The target, a bacterial FecR C-terminal domain-containing protein: MEYISWKDGYMQLNKATLTDVLKKIGRYYNIEFNYDAALNLQDQTCSGKLFLSDNLNDVLESFSKMTFLEYITMNDGVIYIDRPGKL

The starting design, a 73-residue minibinder: QAALELLFLEFNFKATLEEAEEMQENSREALRDYVAELEPGIPVDASVSLEELGKEGDLSRWSITLSITRREN

Folding the sequences together gives this model.
């Protein structure tokens, strides 16, 4: 059966830590994330298909909602992550 | 069938009930955004379920599952 595609690509995740997911996203889009280890992002996991579009901001906005985290791109091009209201 | 499943994501995390419920509502919003980007005329069922897996001190362990399936009309 032909796959119905509304995304350019995806990553298949199997209990991947949020830290690992962020590394994969960073490699795919060639971006850097900055966050405090105290967020304990390695304690969260994600499984399934994560669709990756051409528009990084759309991916980050969706991921922000699903992970209860805030992602803000600063002037240096690095994406800073913290709990909502802390950045 | 697998052809009917357009999206399946599962998140496992620690949170208070209030935080988990907020994450569920945020996930519903994100899912609505995904549905809005689908091809016009594709009827789908979209849902977000929240399951408490157990207590972990003052917090609980939760699983949120996001699903989009093609609806048969």

The site combines a target strand, T45 to F51, with a helical surface that includes S62, F63, K65, M66 and T67, followed by F68 in a loop. The binder's first strand pairs with the target strand through backbone hydrogen bonds, while its helix lies against K65, T67 and F68. All structures and binding outcomes here come from computation, and none has been measured.

## Mutant 1

Q: What do N26S and Y34R, both in the binder's helix, do?

A: They are predicted to boost binding, and the mutant becomes the current lead. N26 rests against target K65. The smaller serine keeps that contact, hydrogen bonds to the K65 backbone and also touches F68, perhaps because it lets the helix settle closer. Position 34 only grazes the target before and after. The new contacts point to S26, but the mutations arrive together, so the credit is uncertain.

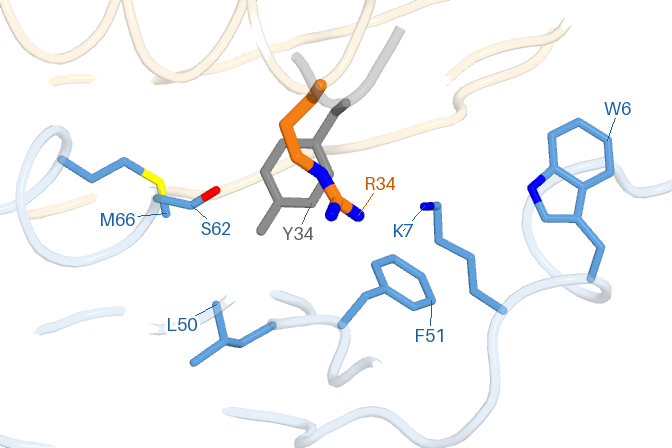
Y34R near target K7, F51 and S62, with the old side chain gray, the new one orange and target residues blue. Throughout, dashed lines are the polar contacts of just the one model drawn; the text goes by what most predictions agree on, which may be fewer bonds.

## Mutant 2

Q: How does the binder take E5W in its first strand and L38Y in a loop?

A: The predicted effect is strongly negative. Binder E5 has no steady target contact, and L38 only brushes target W6. With both aromatics in place, the model cannot position the binder reliably. The sparse original contacts do not explain why.

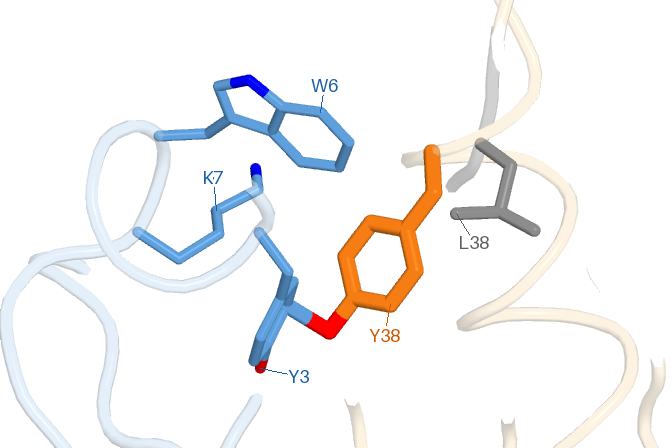
L38Y beside target Y3, W6 and K7.

## Mutant 3

Q: What happens with P40E in a loop and R61Y in the third strand?

A: This mutant comes out far behind in the prediction, with no dependable binding mode. Binder R61 hydrogen bonds to the backbone of target D43, and tyrosine lacks arginine's flexible reach and positive charge. P40 makes no lasting contact, though it may stiffen its loop. Either loss could matter.

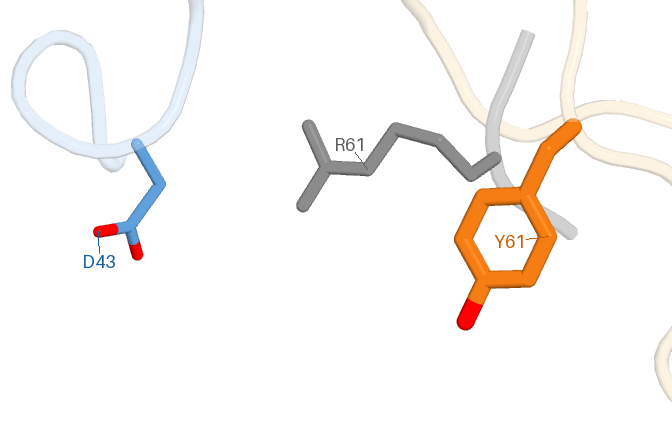
R61Y next to target D43.

## Mutant 4

Q: What about L6F and N12H, both in the first strand?

A: The mutant is expected to be a much weaker binder, and its placement is uncertain. Binder L6 sits against target I4, and N12 pairs with T45 through its backbone. Histidine could in principle make the same bond, so any disruption may come from fitting bulkier rings along the paired strand.

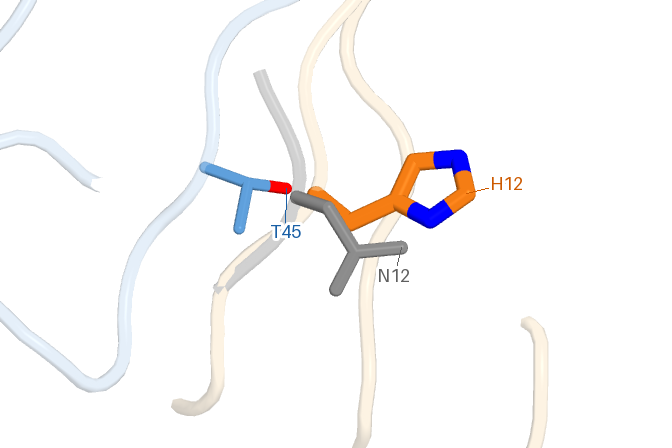
N12H near target T45, with the mutant overlaid on the earlier design's pose.

## Mutant 5

Q: What if R34Y restores the helix's tyrosine while R70W changes the third strand?

A: The pair is predicted to diminish binding. Position 34 trades a light touch on target S62 for one on F51, and position 70 loses its faint contact with Y3. Elsewhere, binder A30 gains contact with target M66, but binder F11 loses F63. That looser hydrophobic packing may be the cost, though neither mutation is isolated.

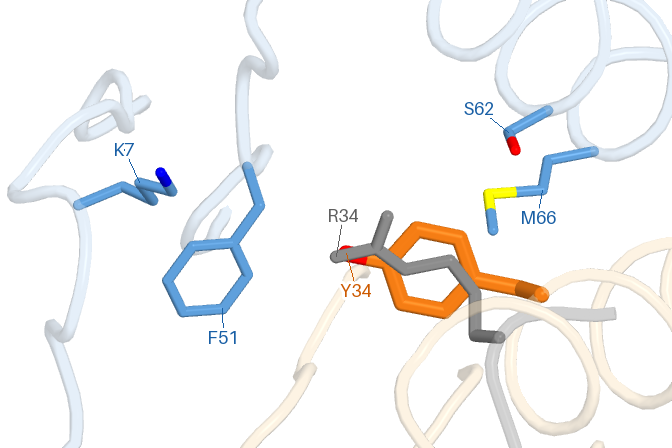
R34Y among target K7, F51, S62 and M66.

## Mutant 6

Q: How do E10Y in the first strand and L38A in the loop fare?

A: They come out far behind in the prediction, and no convincing complex forms. Binder E10 bonds to target S47 through its backbone, which tyrosine could also do. Alanine removes most of the side chain that brushes target W6. These contacts leave the size of the drop unexplained.

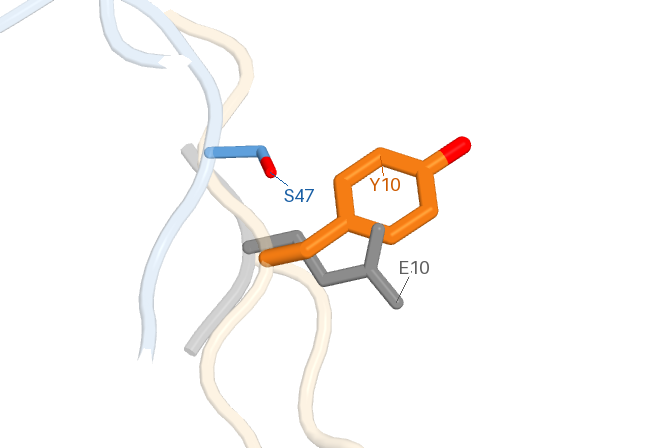
E10Y beside target S47.

## Mutant 7

Q: What comes of K14P in the first strand and M23R in the helix?

A: The predicted effect is strongly positive, and this mutant takes over as the current lead. Binder K14 has no steady partner, whereas proline rests against target D43. Arginine keeps methionine's packing on target T67 and F68 and adds hydrogen bonds to Q44 and the M66 backbone. Its long stem and polar tip seem suited to this mixed surface. Either mutation could drive the gain, which comes despite binder E56 now lying near the like-charged D43.

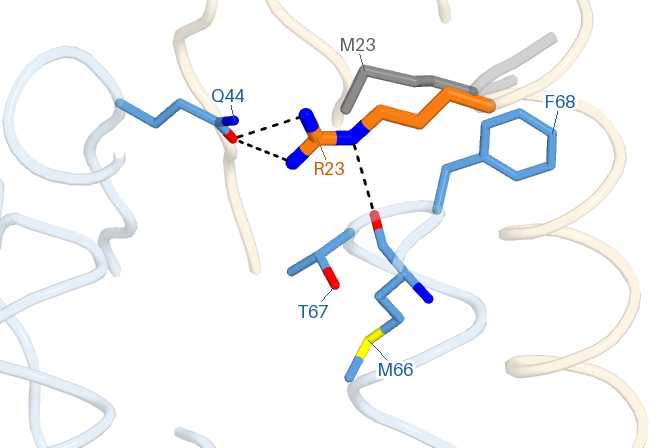
M23R with target Q44, M66, T67 and F68.

## Mutant 8

Q: What do E10V and N12E do along the first strand?

A: Predicted binding is about unchanged, so the current lead stays. Both positions keep their backbone bonds, to target S47 and T45 respectively. E12 adds a salt bridge to target K15. Meanwhile, binder R61 loses its salt bridge with target D43, and binder E56 no longer crowds that same acid. These gains and losses may cancel.

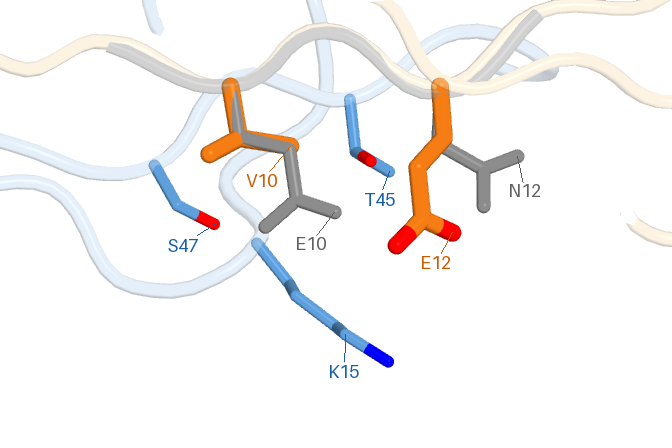
N12E and E10V near target K15, T45 and S47.

## Mutant 9

Q: How about F11I in the first strand with E29D in the helix?

A: This one is expected to be a weaker binder. Binder F11 reaches target L18, C46, F63, M66 and T67, while isoleucine keeps only C46 and M66. Nearby, binder L9 loses target L50 and M66. The shorter D29 still touches target K65 but gives up the salt bridge. An underfilled hydrophobic pocket and a lost charge pair could both contribute.

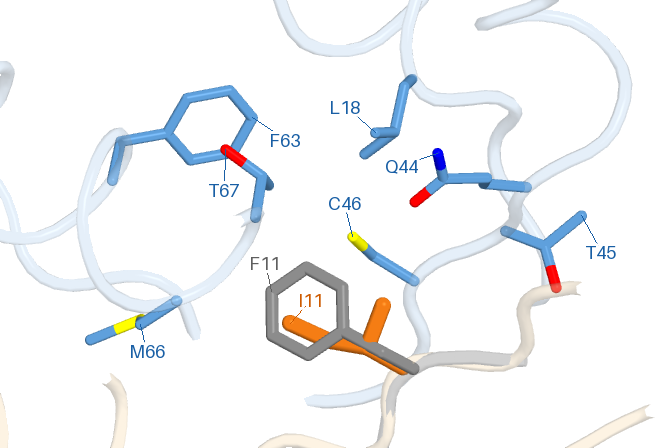
F11I among target L18, C46, F63, M66 and T67.

## Mutant 10

Q: What follows from methionines in the helix and loop, A30M and L38M?

A: The prediction is essentially level with the current lead, and neither is kept. Binder M30 extends alanine's contact with target K65 to S62 and M66. L38 packs against target W6 in the current lead, but M38 only skims it. Extra packing in one place may offset looser packing in the other.

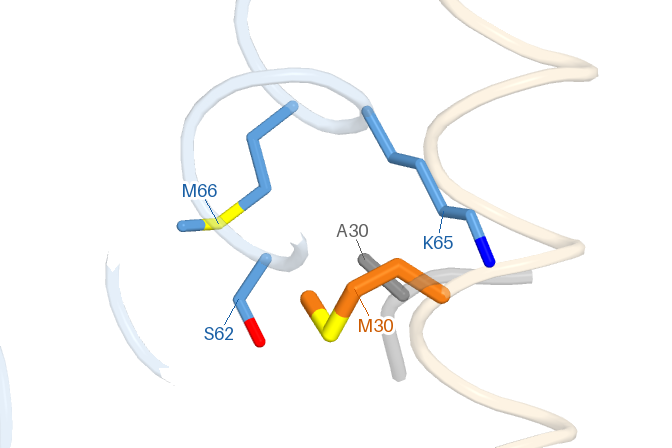
A30M against target S62, K65 and M66.

## Mutant 11

Q: What happens when E29Y and E37N remove two acids from the helix?

A: The predicted effect is neutral, and the current lead stands. Binder Y29 lies against target K65 without glutamate's salt bridge. N37 removes a like-charge pairing with target D58 and lightly touches W6. Either the lost attraction and the relieved repulsion balance, or neither matters much.

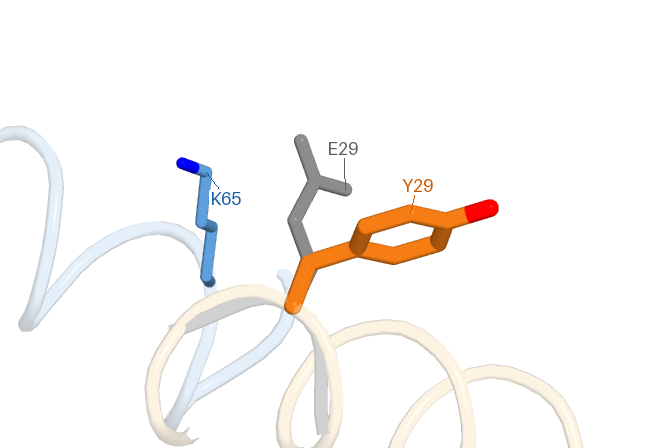
E29Y beside target K65.

## Mutant 12

Q: What is the effect of R23Y in the helix and E72L near the binder's C-terminus?

A: They are predicted to diminish binding sharply, leaving no trustworthy pose. Binder E72 has no steady contact, whereas R23 bonds to target Q44 and M66 and lies across T67 and F68. A broad, rigid ring may not fit where a flexible chain does, although this mutant alone cannot separate the two mutations.

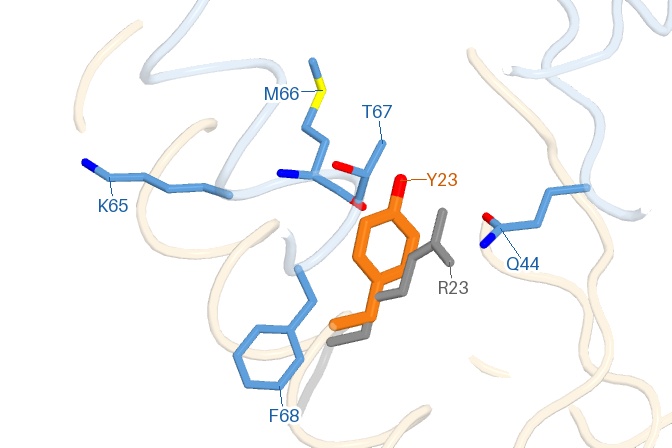
R23Y near target Q44, M66, T67 and F68, with the mutant overlaid on the earlier design's pose.

## Mutant 13

Q: How do F11L in the first strand and L38Y in the loop compare with the current lead?

A: They come out behind in the prediction. Like isoleucine, binder L11 holds target C46 and M66 but loses L18, F63 and T67. Y38 still packs against target W6. Two smaller side chains now show the same losses, suggesting that the pocket needs phenylalanine's reach, though each comes with a second mutation.

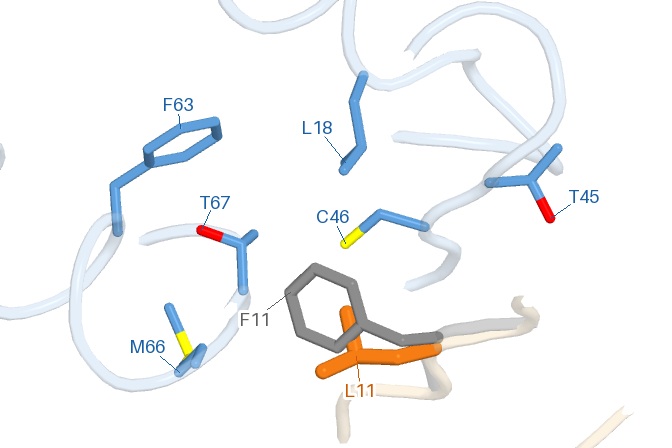
F11L among target L18, C46, F63, M66 and T67.

## Mutant 14

Q: What if the helix carries R23T, again alongside E72L?

A: The mutant is expected to bind about as well as the current lead, which stays. Binder T23 retains only target F68, and binder F11 loses F63. However, binder S27 picks up a hydrogen bond to the M66 backbone, possibly standing in for arginine's. Arginine therefore looks replaceable. L72 makes no steady contact and is tolerated here, which points to tyrosine as the problem in mutant 12.

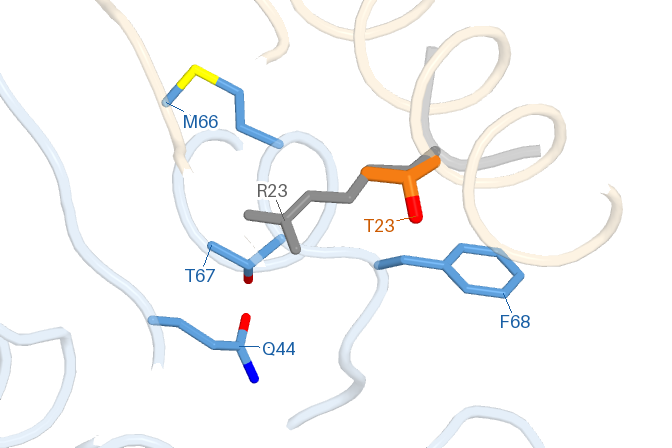
R23T with target Q44, M66, T67 and F68.

## Mutant 15

Q: What do L9Q in the first strand and I42L in a loop do?

A: The predicted effect is large and negative, and the binder finds no reliable position. Binder L9 nestles against target G48, K49, L50 and M66, while I42 only grazes E2 and I4. A polar amide in that largely hydrophobic patch is the likelier cause, though I42L is not tested alone.

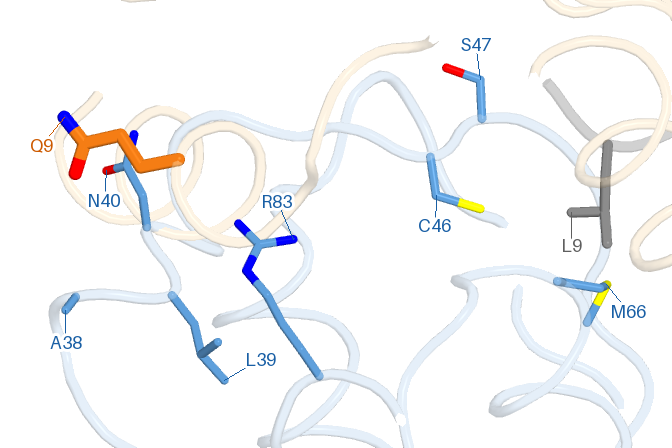
L9Q with target C46, S47 and M66, with the mutant overlaid on the earlier design's pose.

## Mutant 16

Q: How does the first strand respond to E10R and F13M?

A: Predicted binding barely moves, and the current lead remains. Binder R10 keeps the backbone bond to target S47 despite the reversed charge, and M13 packs against Q44 as phenylalanine does. Both roles appear to allow some choice of side chain.

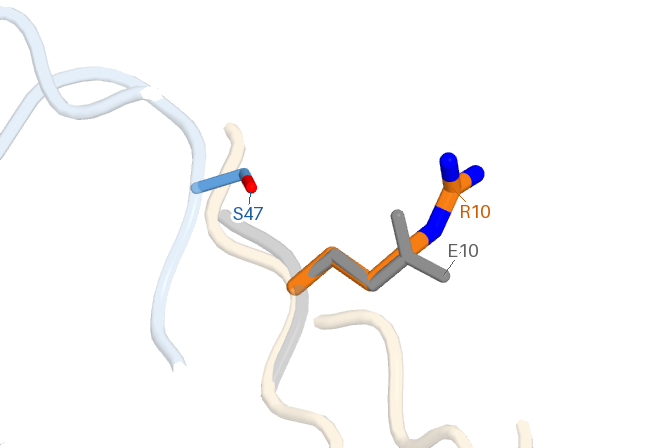
E10R beside target S47.

## The final design

The best design overall is mutant 7, which carries K14P, M23R, N26S and Y34R and comes out far ahead of the start in the prediction.

Its sequence: QAALELLFLEFNFPATLEEAEERQESSREALRDRVAELEPGIPVDASVSLEELGKEGDLSRWSITLSITRREN

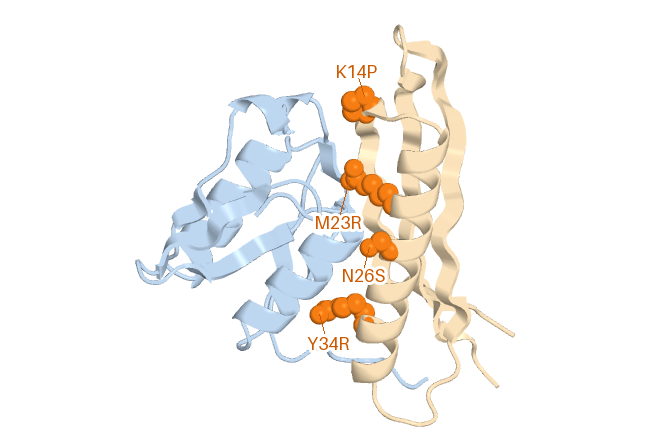
The whole final complex, with the target pale blue, the binder pale orange and side chains that differ from the start as orange spheres.

## What this target wants

The predictions favor a binder strand whose positions 8, 10 and 12 pair with the backbone of target K49, S47 and T45. Side chains there have some freedom: glutamate, valine or arginine at 10, and asparagine or glutamate at 12. Between them, the preference is for leucine at 9 against target L50 and M66, and phenylalanine at 11 reaching L18 and F63.

On the helix, the predictions favor side chains that can hydrogen bond to the backbone of target K65 and M66, as binder S26 and R23 do, with threonine an alternative at 23. Binder E29 and D33 form salt bridges with K65, though the one from E29 appears dispensable. At the edges, the best design has P14 and R61 at target D43, and L38 against W6.

The changes to avoid are a polar residue at 9, a smaller aliphatic one at 11 and tyrosine at 23. New aromatic rings deserve caution generally, since most mutants that introduce one fall behind in the prediction. Because every mutant pairs two mutations, these preferences for individual positions remain inferences.